# Minibinder design against a DUF3846 domain-containing protein

This site on a DUF3846 domain-containing protein mixes aromatic and aliphatic side chains with acidic ones, across helices, strands and loops. A binder has to cover the greasy surface without stranding charged groups away from water. Every structure here, and every gain, loss or tie, is calculated rather than measured.

Target sequence: MRVYGFKKDEQGFMDIENTLQAEQEFVGGLIECTVLTEEIDLVCNDEGWLIGLEPRVMIRELETIIAGDCFICRHDRQGNFKSIKDEDLELINSKVKPISEEALFKAVLLNYFGLL

Starting binder, 68 residues: SEALARRLASMSLAEKSRRVARLIAAEFRRRRARGERISATTRPDFNPEDATPEEREVMRVLVELALQ

Predicted starting complex, target first:
Amino acid sequence: MRVYGFKKDEQGFMDIENTLQAEQEFVGGLIECTVLTEEIDLVCNDEGWLIGLEPRVMIRELETIIAGDCFICRHDRQGNFKSIKDEDLELINSKVKPISEEALFKAVLLNYFGLL
Amino acid sequence: SEALARRLASMSLAEKSRRVARLIAAEFRRRRARGERISATTRPDFNPEDATPEEREVMRVLVELALQ
């Protein structure tokens, strides 16, 4: 299965087995799915913040930050994961922003000030 | 303290980011202990009223550094 992955020092198209085991190994724990669009999901660690994983992406519309390695894939009508396509990259970039170390530092701290 | 501020200012961005992640994790653990359901999309925050004195000072200094 071809996905768009976000790892600490690597992002881009990656190939993983379409099995729960491979998906859990990728994120480092139990998975949580967030629908970005009708056909595209973000798959991440369901306890990423609780176990102290480092931030990886911001979901633009939710203005929230996902902790830990995660990936984006498509789903079918039955809800099964399937491969992302090369042409999906523009849509993916419109929905998520990868977190650089500098952007994370400022974005997280500005969010705390915005709540005060 | 000035010693803490010098140590934090000398940290790499990666080290500062890991320190922020640990502070957020500690806050999420406190929220979960109070009965809140935490998901991967729950907004991270930091509540200084529930934080230790050390956590508050670290966050204050990191905020100062980010605003420079």

The starting binder meets the target through its second and third helices and the loop between them. Each variant carries substitutions in the current lead, initially this starting design.

## 1. V58A

V58A favorably shifts predicted binding and becomes the current lead. Neither side chain at this helix 3 position keeps a contact with the target, so the effect is probably indirect. Elsewhere, binder K16 gains a salt bridge to target E101, while binder L62 leaves target F105.

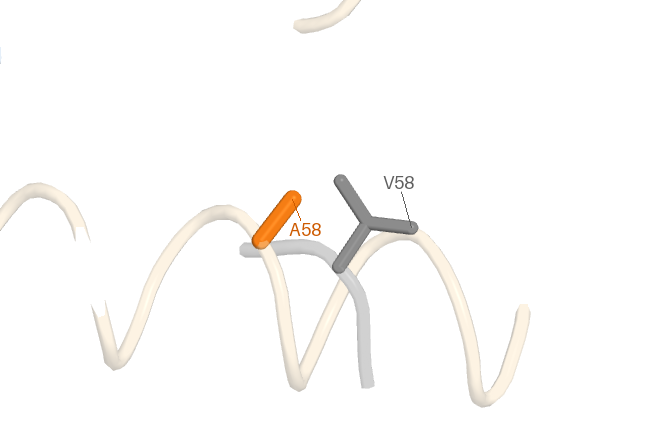
V58A, with no target residue near enough to draw; close-ups show old side chains in gray, new ones in orange and target residues in blue. Here and below, any dashes link polar atoms that lie close in one sampled model; the discussion ignores those that don't recur across predictions.

## 2. L62M

The L62M variant is predicted to perform worse than the current lead. In helix 3, leucine rests against target V108, whereas methionine reaches F105 and L109. The binder shifts and its K16 salt bridge breaks, suggesting that the longer side chain seats the helices less well.

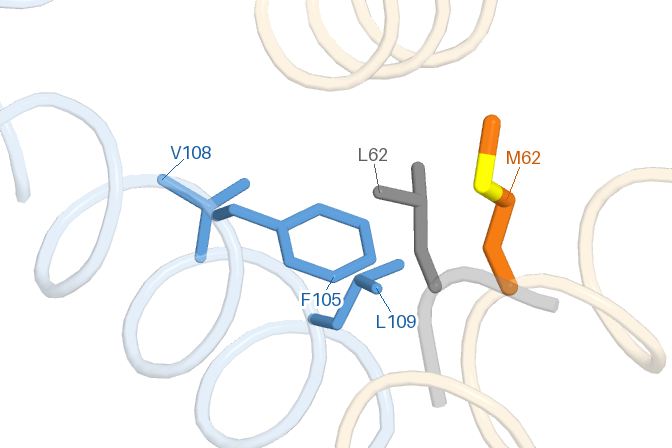
L62M beside target F105, V108 and L109.

## 3. R22E, R56Q

Together, R22E and R56Q are predicted to enhance affinity, and both are carried forward. Neither position, in helices 2 and 3 respectively, engages the target before or after. Removing positive charge may suit this acidic site, but the contacts do not establish a cause.

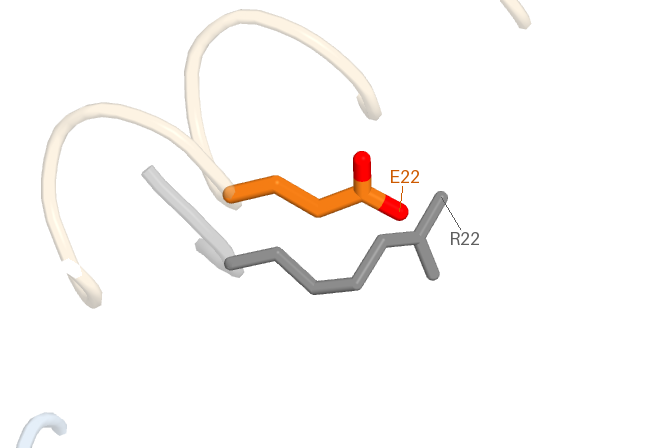
R22E, with no target residue near enough to draw.

## 4. A40W

A40W shifts predicted binding very unfavorably. The loop alanine lies against target E32 and hydrogen-bonds to it through the backbone. With tryptophan, no reliable bound arrangement emerges, probably because the bulky ring cannot fit against the target's strands.

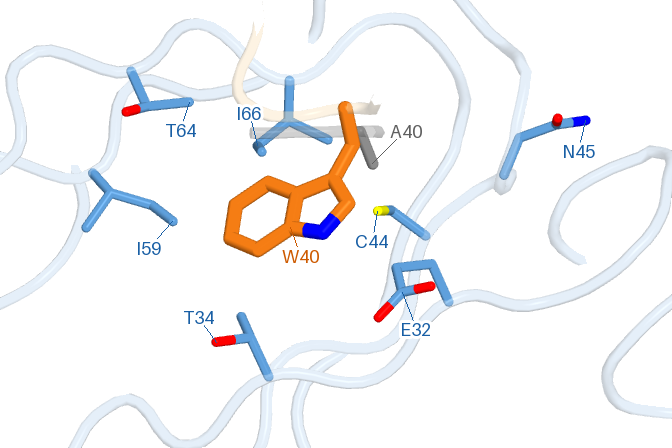
A40W among target E32, T34, C44, N45, I59, T64 and I66.

## 5. I38Y, P44L, F46H

The variant with the loop substitutions I38Y, P44L and F46H is predicted to outperform the current lead and replaces it. Isoleucine 38 touches only target L50; tyrosine spreads over D46, E47, W49 and L50 and hydrogen-bonds to the backbone of G48 and W49.

At binder position 44, proline's contact with target I65 gives way to leucine's with Y112, plus backbone hydrogen bonds to Y112 and F113. Leucine has the amide hydrogen that proline lacks, which may help. Binder H46 only grazes the target, losing phenylalanine's backbone bond to N111. No substitution can be credited alone.

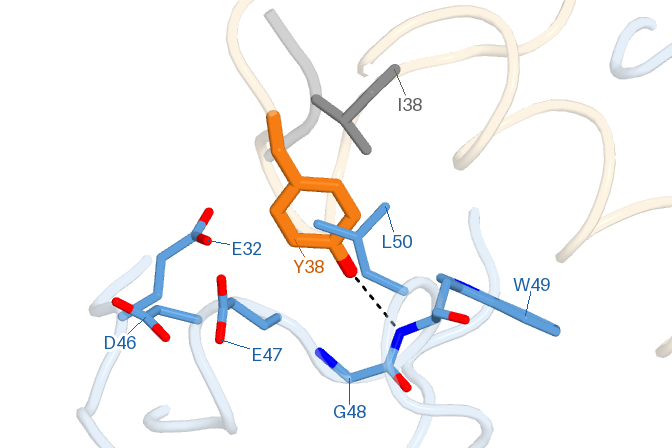
I38Y beside target E32, D46, E47, G48, W49 and L50.

## 6. L23F, L44S, L67E

Combined, L23F, L44S and L67E are predicted to reduce affinity sharply. Binder F23 in helix 2 gains contact with target A107, V108 and N111. However, S44 loses leucine's hold on target Y112 and F113, E67 in helix 3 leaves target L109, and the binder moves. Replacing these leucines with polar residues plausibly outweighs the gain.

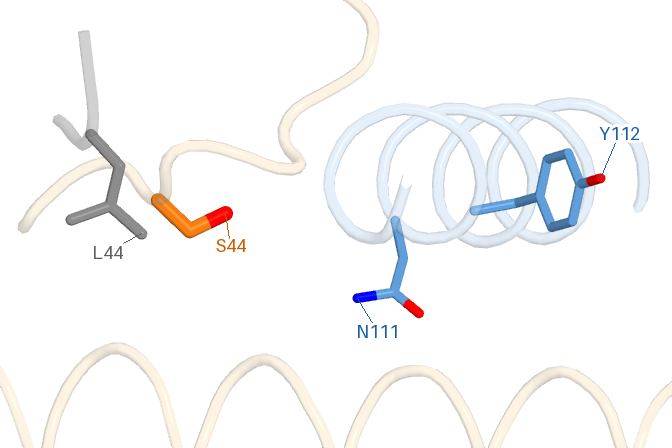
L44S near target N111 and Y112.

## 7. T41Q

T41Q shifts predicted binding unfavorably. Glutamine keeps this loop position against target T34 and adds a hydrogen bond to it, while binder L62 loses target V108. The new bond may not repay the cost of ordering a longer side chain.

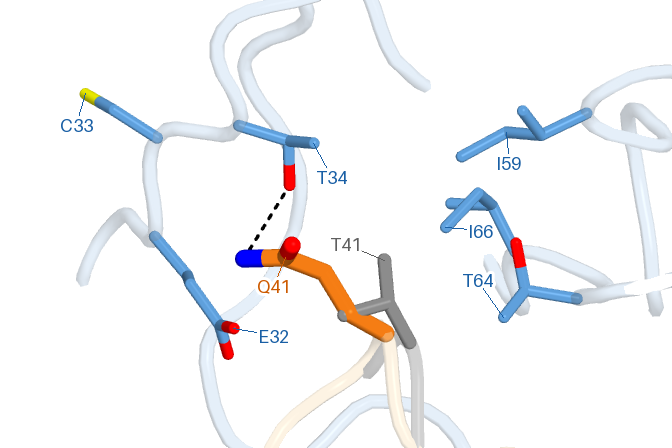
T41Q among target E32, C33, T34, I59, T64 and I66.

## 8. L44Y

The L44Y variant is predicted to perform worse than the current lead. Tyrosine keeps neither leucine's contact with target Y112 nor its backbone bonds, and binder Y38 loses its bond to target G48. Side-chain shape apparently influences where the loop's backbone lies.

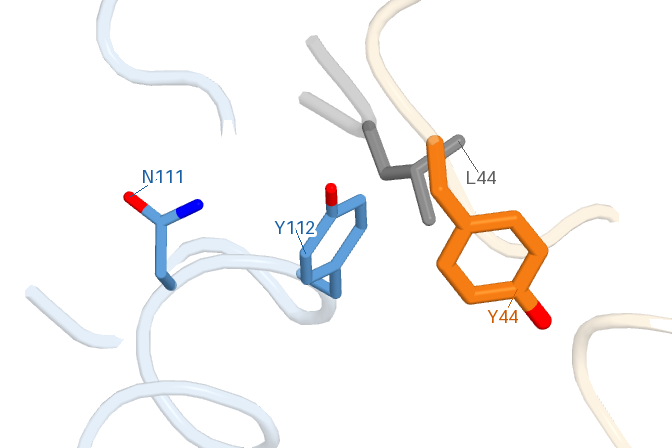
L44Y near target N111 and Y112.

## 9. V20I, R32S, R43K

V20I with R32S and R43K is predicted to reduce affinity greatly. In helix 2, I20 keeps target F105 but trades V108 for L109. S32 loses arginine's salt bridge to target E47 and most of its contact with L50. In the loop, K43 loses the bridge to target E63 despite keeping the charge. The broken ion pairs are plausible causes, though neither is tested alone.

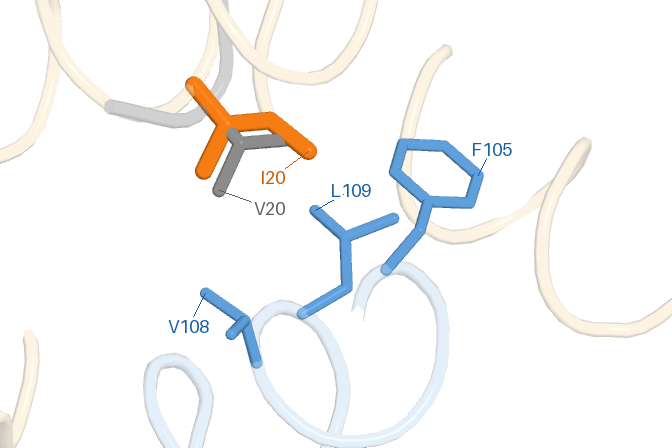
V20I beside target F105, V108 and L109, with the old binder overlaid on the new pose.

## 10. R29V, L67E

R29V with L67E shifts predicted binding very unfavorably. Arginine in helix 2 lies along target L50 and hydrogen-bonds to its backbone, whereas valine scarcely reaches it. E67 again loses target L109, and the binder moves. A carboxylate is a poor partner for leucine, but its share of the loss is unresolved.

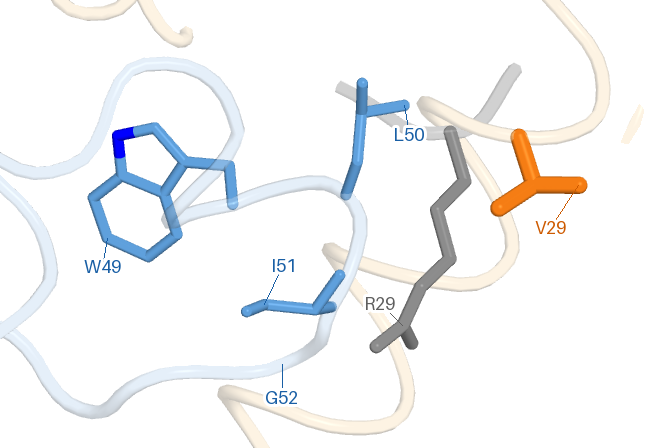
R29V near target W49, L50, I51 and G52.

## 11. L44K

The L44K variant is predicted to perform far worse than the current lead. Lysine merely brushes target N111 and G114, giving up the hold on Y112 and F113. Binder R18 also approaches the like-charged target K8. As with tyrosine, leucine's branched, nonpolar shape seems hard to replace.

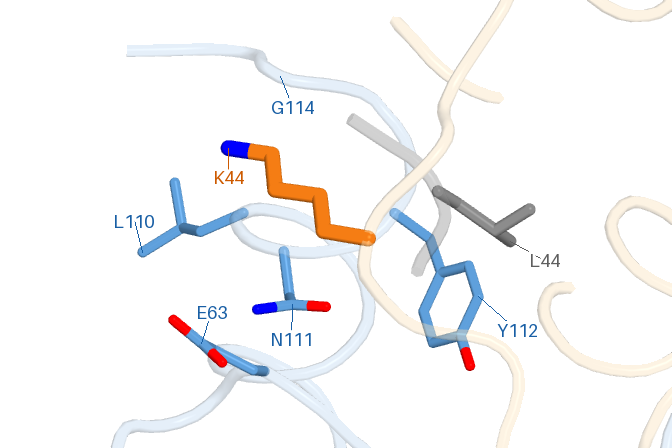
L44K near target E63, L110, N111, Y112 and G114.

## 12. A21Q, D45N

A21Q and D45N together are predicted to reduce affinity substantially. Alanine in helix 2 nestles among target W49, P55 and L104; glutamine loses L104. In the loop, N45 loses aspartate's backbone bond to target N111. Crowding by a polar side chain, a loosened loop, or both could be responsible.

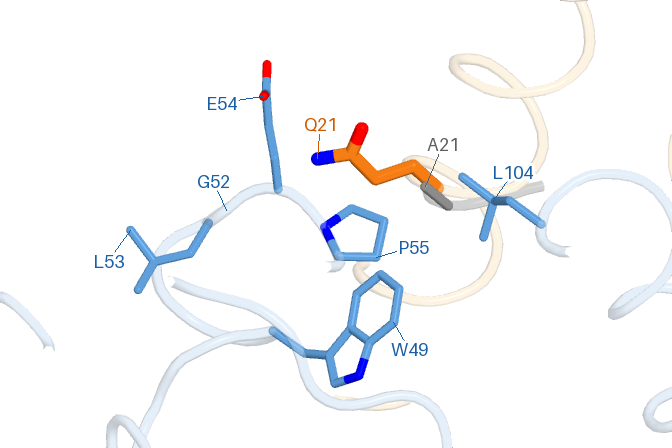
A21Q among target W49, G52, L53, E54, P55 and L104.

## 13. I24Y, Y38A

I24Y with Y38A shifts predicted binding very unfavorably. In helix 2, Y24 retains target W49 but exchanges F113 for I65. Alanine 38 loses all of tyrosine's contacts and hydrogen bonds around target W49, and the binder moves. This fits an anchoring role for binder Y38, although added bulk at position 24 may contribute.

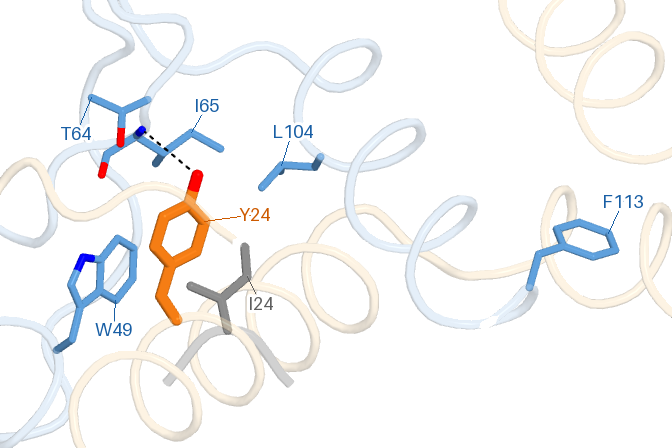
I24Y near target W49, T64, I65, L104 and F113.

## 14. R32M, L62I, A66R

The variant with R32M, L62I and A66R is predicted to perform far worse than the current lead. M32 keeps target L50 but cannot form the salt bridge to E47. In helix 3, I62 swaps target V108 for L109, while R66 gives up L109 and pairs with target E102. The binder shifts and its L13 loses E102 and F105, so the new ion pair apparently fails to compensate.

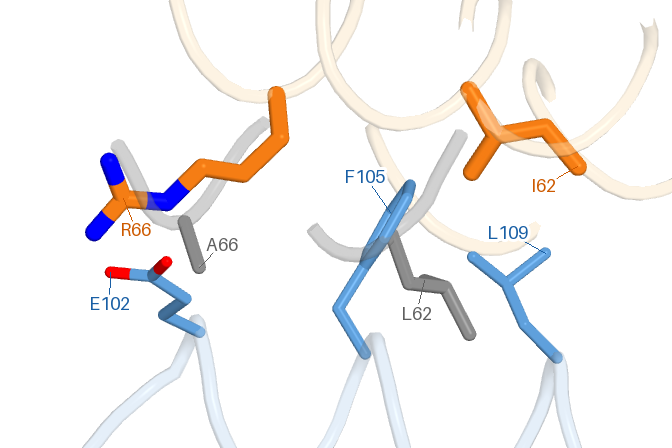
A66R and L62I beside target E102, F105 and L109, with the old binder overlaid on the new pose.

## 15. R29F, T42Y

R29F with T42Y is predicted to roughly preserve affinity, and the current lead stays. Phenylalanine still covers target L50 without arginine's hydrogen bond, suggesting that the nonpolar contact may suffice. In the loop, threonine's faint contact with target T64 disappears with tyrosine.

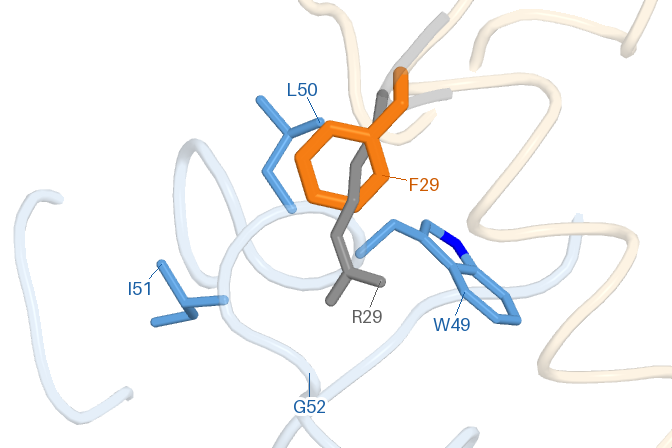
R29F near target W49, L50, I51 and G52.

## 16. L13N

L13N shifts predicted binding unfavorably. Leucine in helix 2 lies against target E101, E102 and F105, which asparagine only skims. Even beside glutamates, a nonpolar side chain seems preferable, probably because it covers their methylene groups and the aromatic ring.

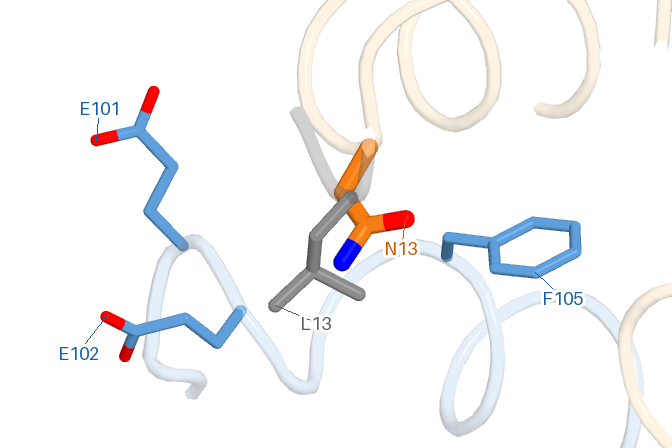
L13N beside target E101, E102 and F105.

## The resulting design

The best design is variant 5, carrying R22E, I38Y, P44L, F46H, R56Q and V58A. Its predicted binding is far better than the starting binder's, and its interface is modelled with confidence.

Final sequence: SEALARRLASMSLAEKSRRVAELIAAEFRRRRARGERYSATTRLDHNPEDATPEEQEAMRVLVELALQ

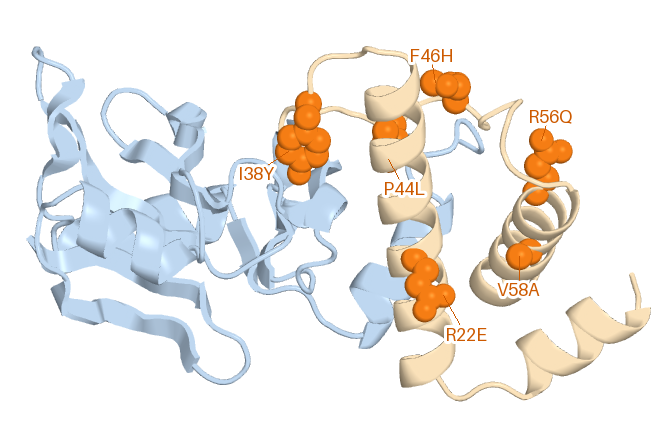
The final complex, with the target in pale blue, the binder in pale orange and side chains that differ from the start as orange spheres.

## What this target wants

The predictions favor closely fitted nonpolar side chains over target F105, V108 and L109, supplied by binder L13, V20, L62, V63, A66 and L67. Around target W49 and L50, they favor a small residue at binder position 21, isoleucine at 24, a large side chain at 29 and tyrosine at 38, whose hydroxyl can reach the target backbone.

In the binder loop, they favor a small residue at 40, threonine at 41 and leucine at 44, with backbone bonds from L44, D45 and N47 to target residues 111–113. Binder R32 and R43 supply salt bridges to target E47 and E63. Support is most direct at positions 13, 40, 41, 44 and 62, which are varied alone; the rest relies on contacts and combined substitutions.

The predictions disfavor bulk at position 40, polar replacements for the interface leucines, and new hydrogen bonds or salt bridges that come at the expense of existing fit.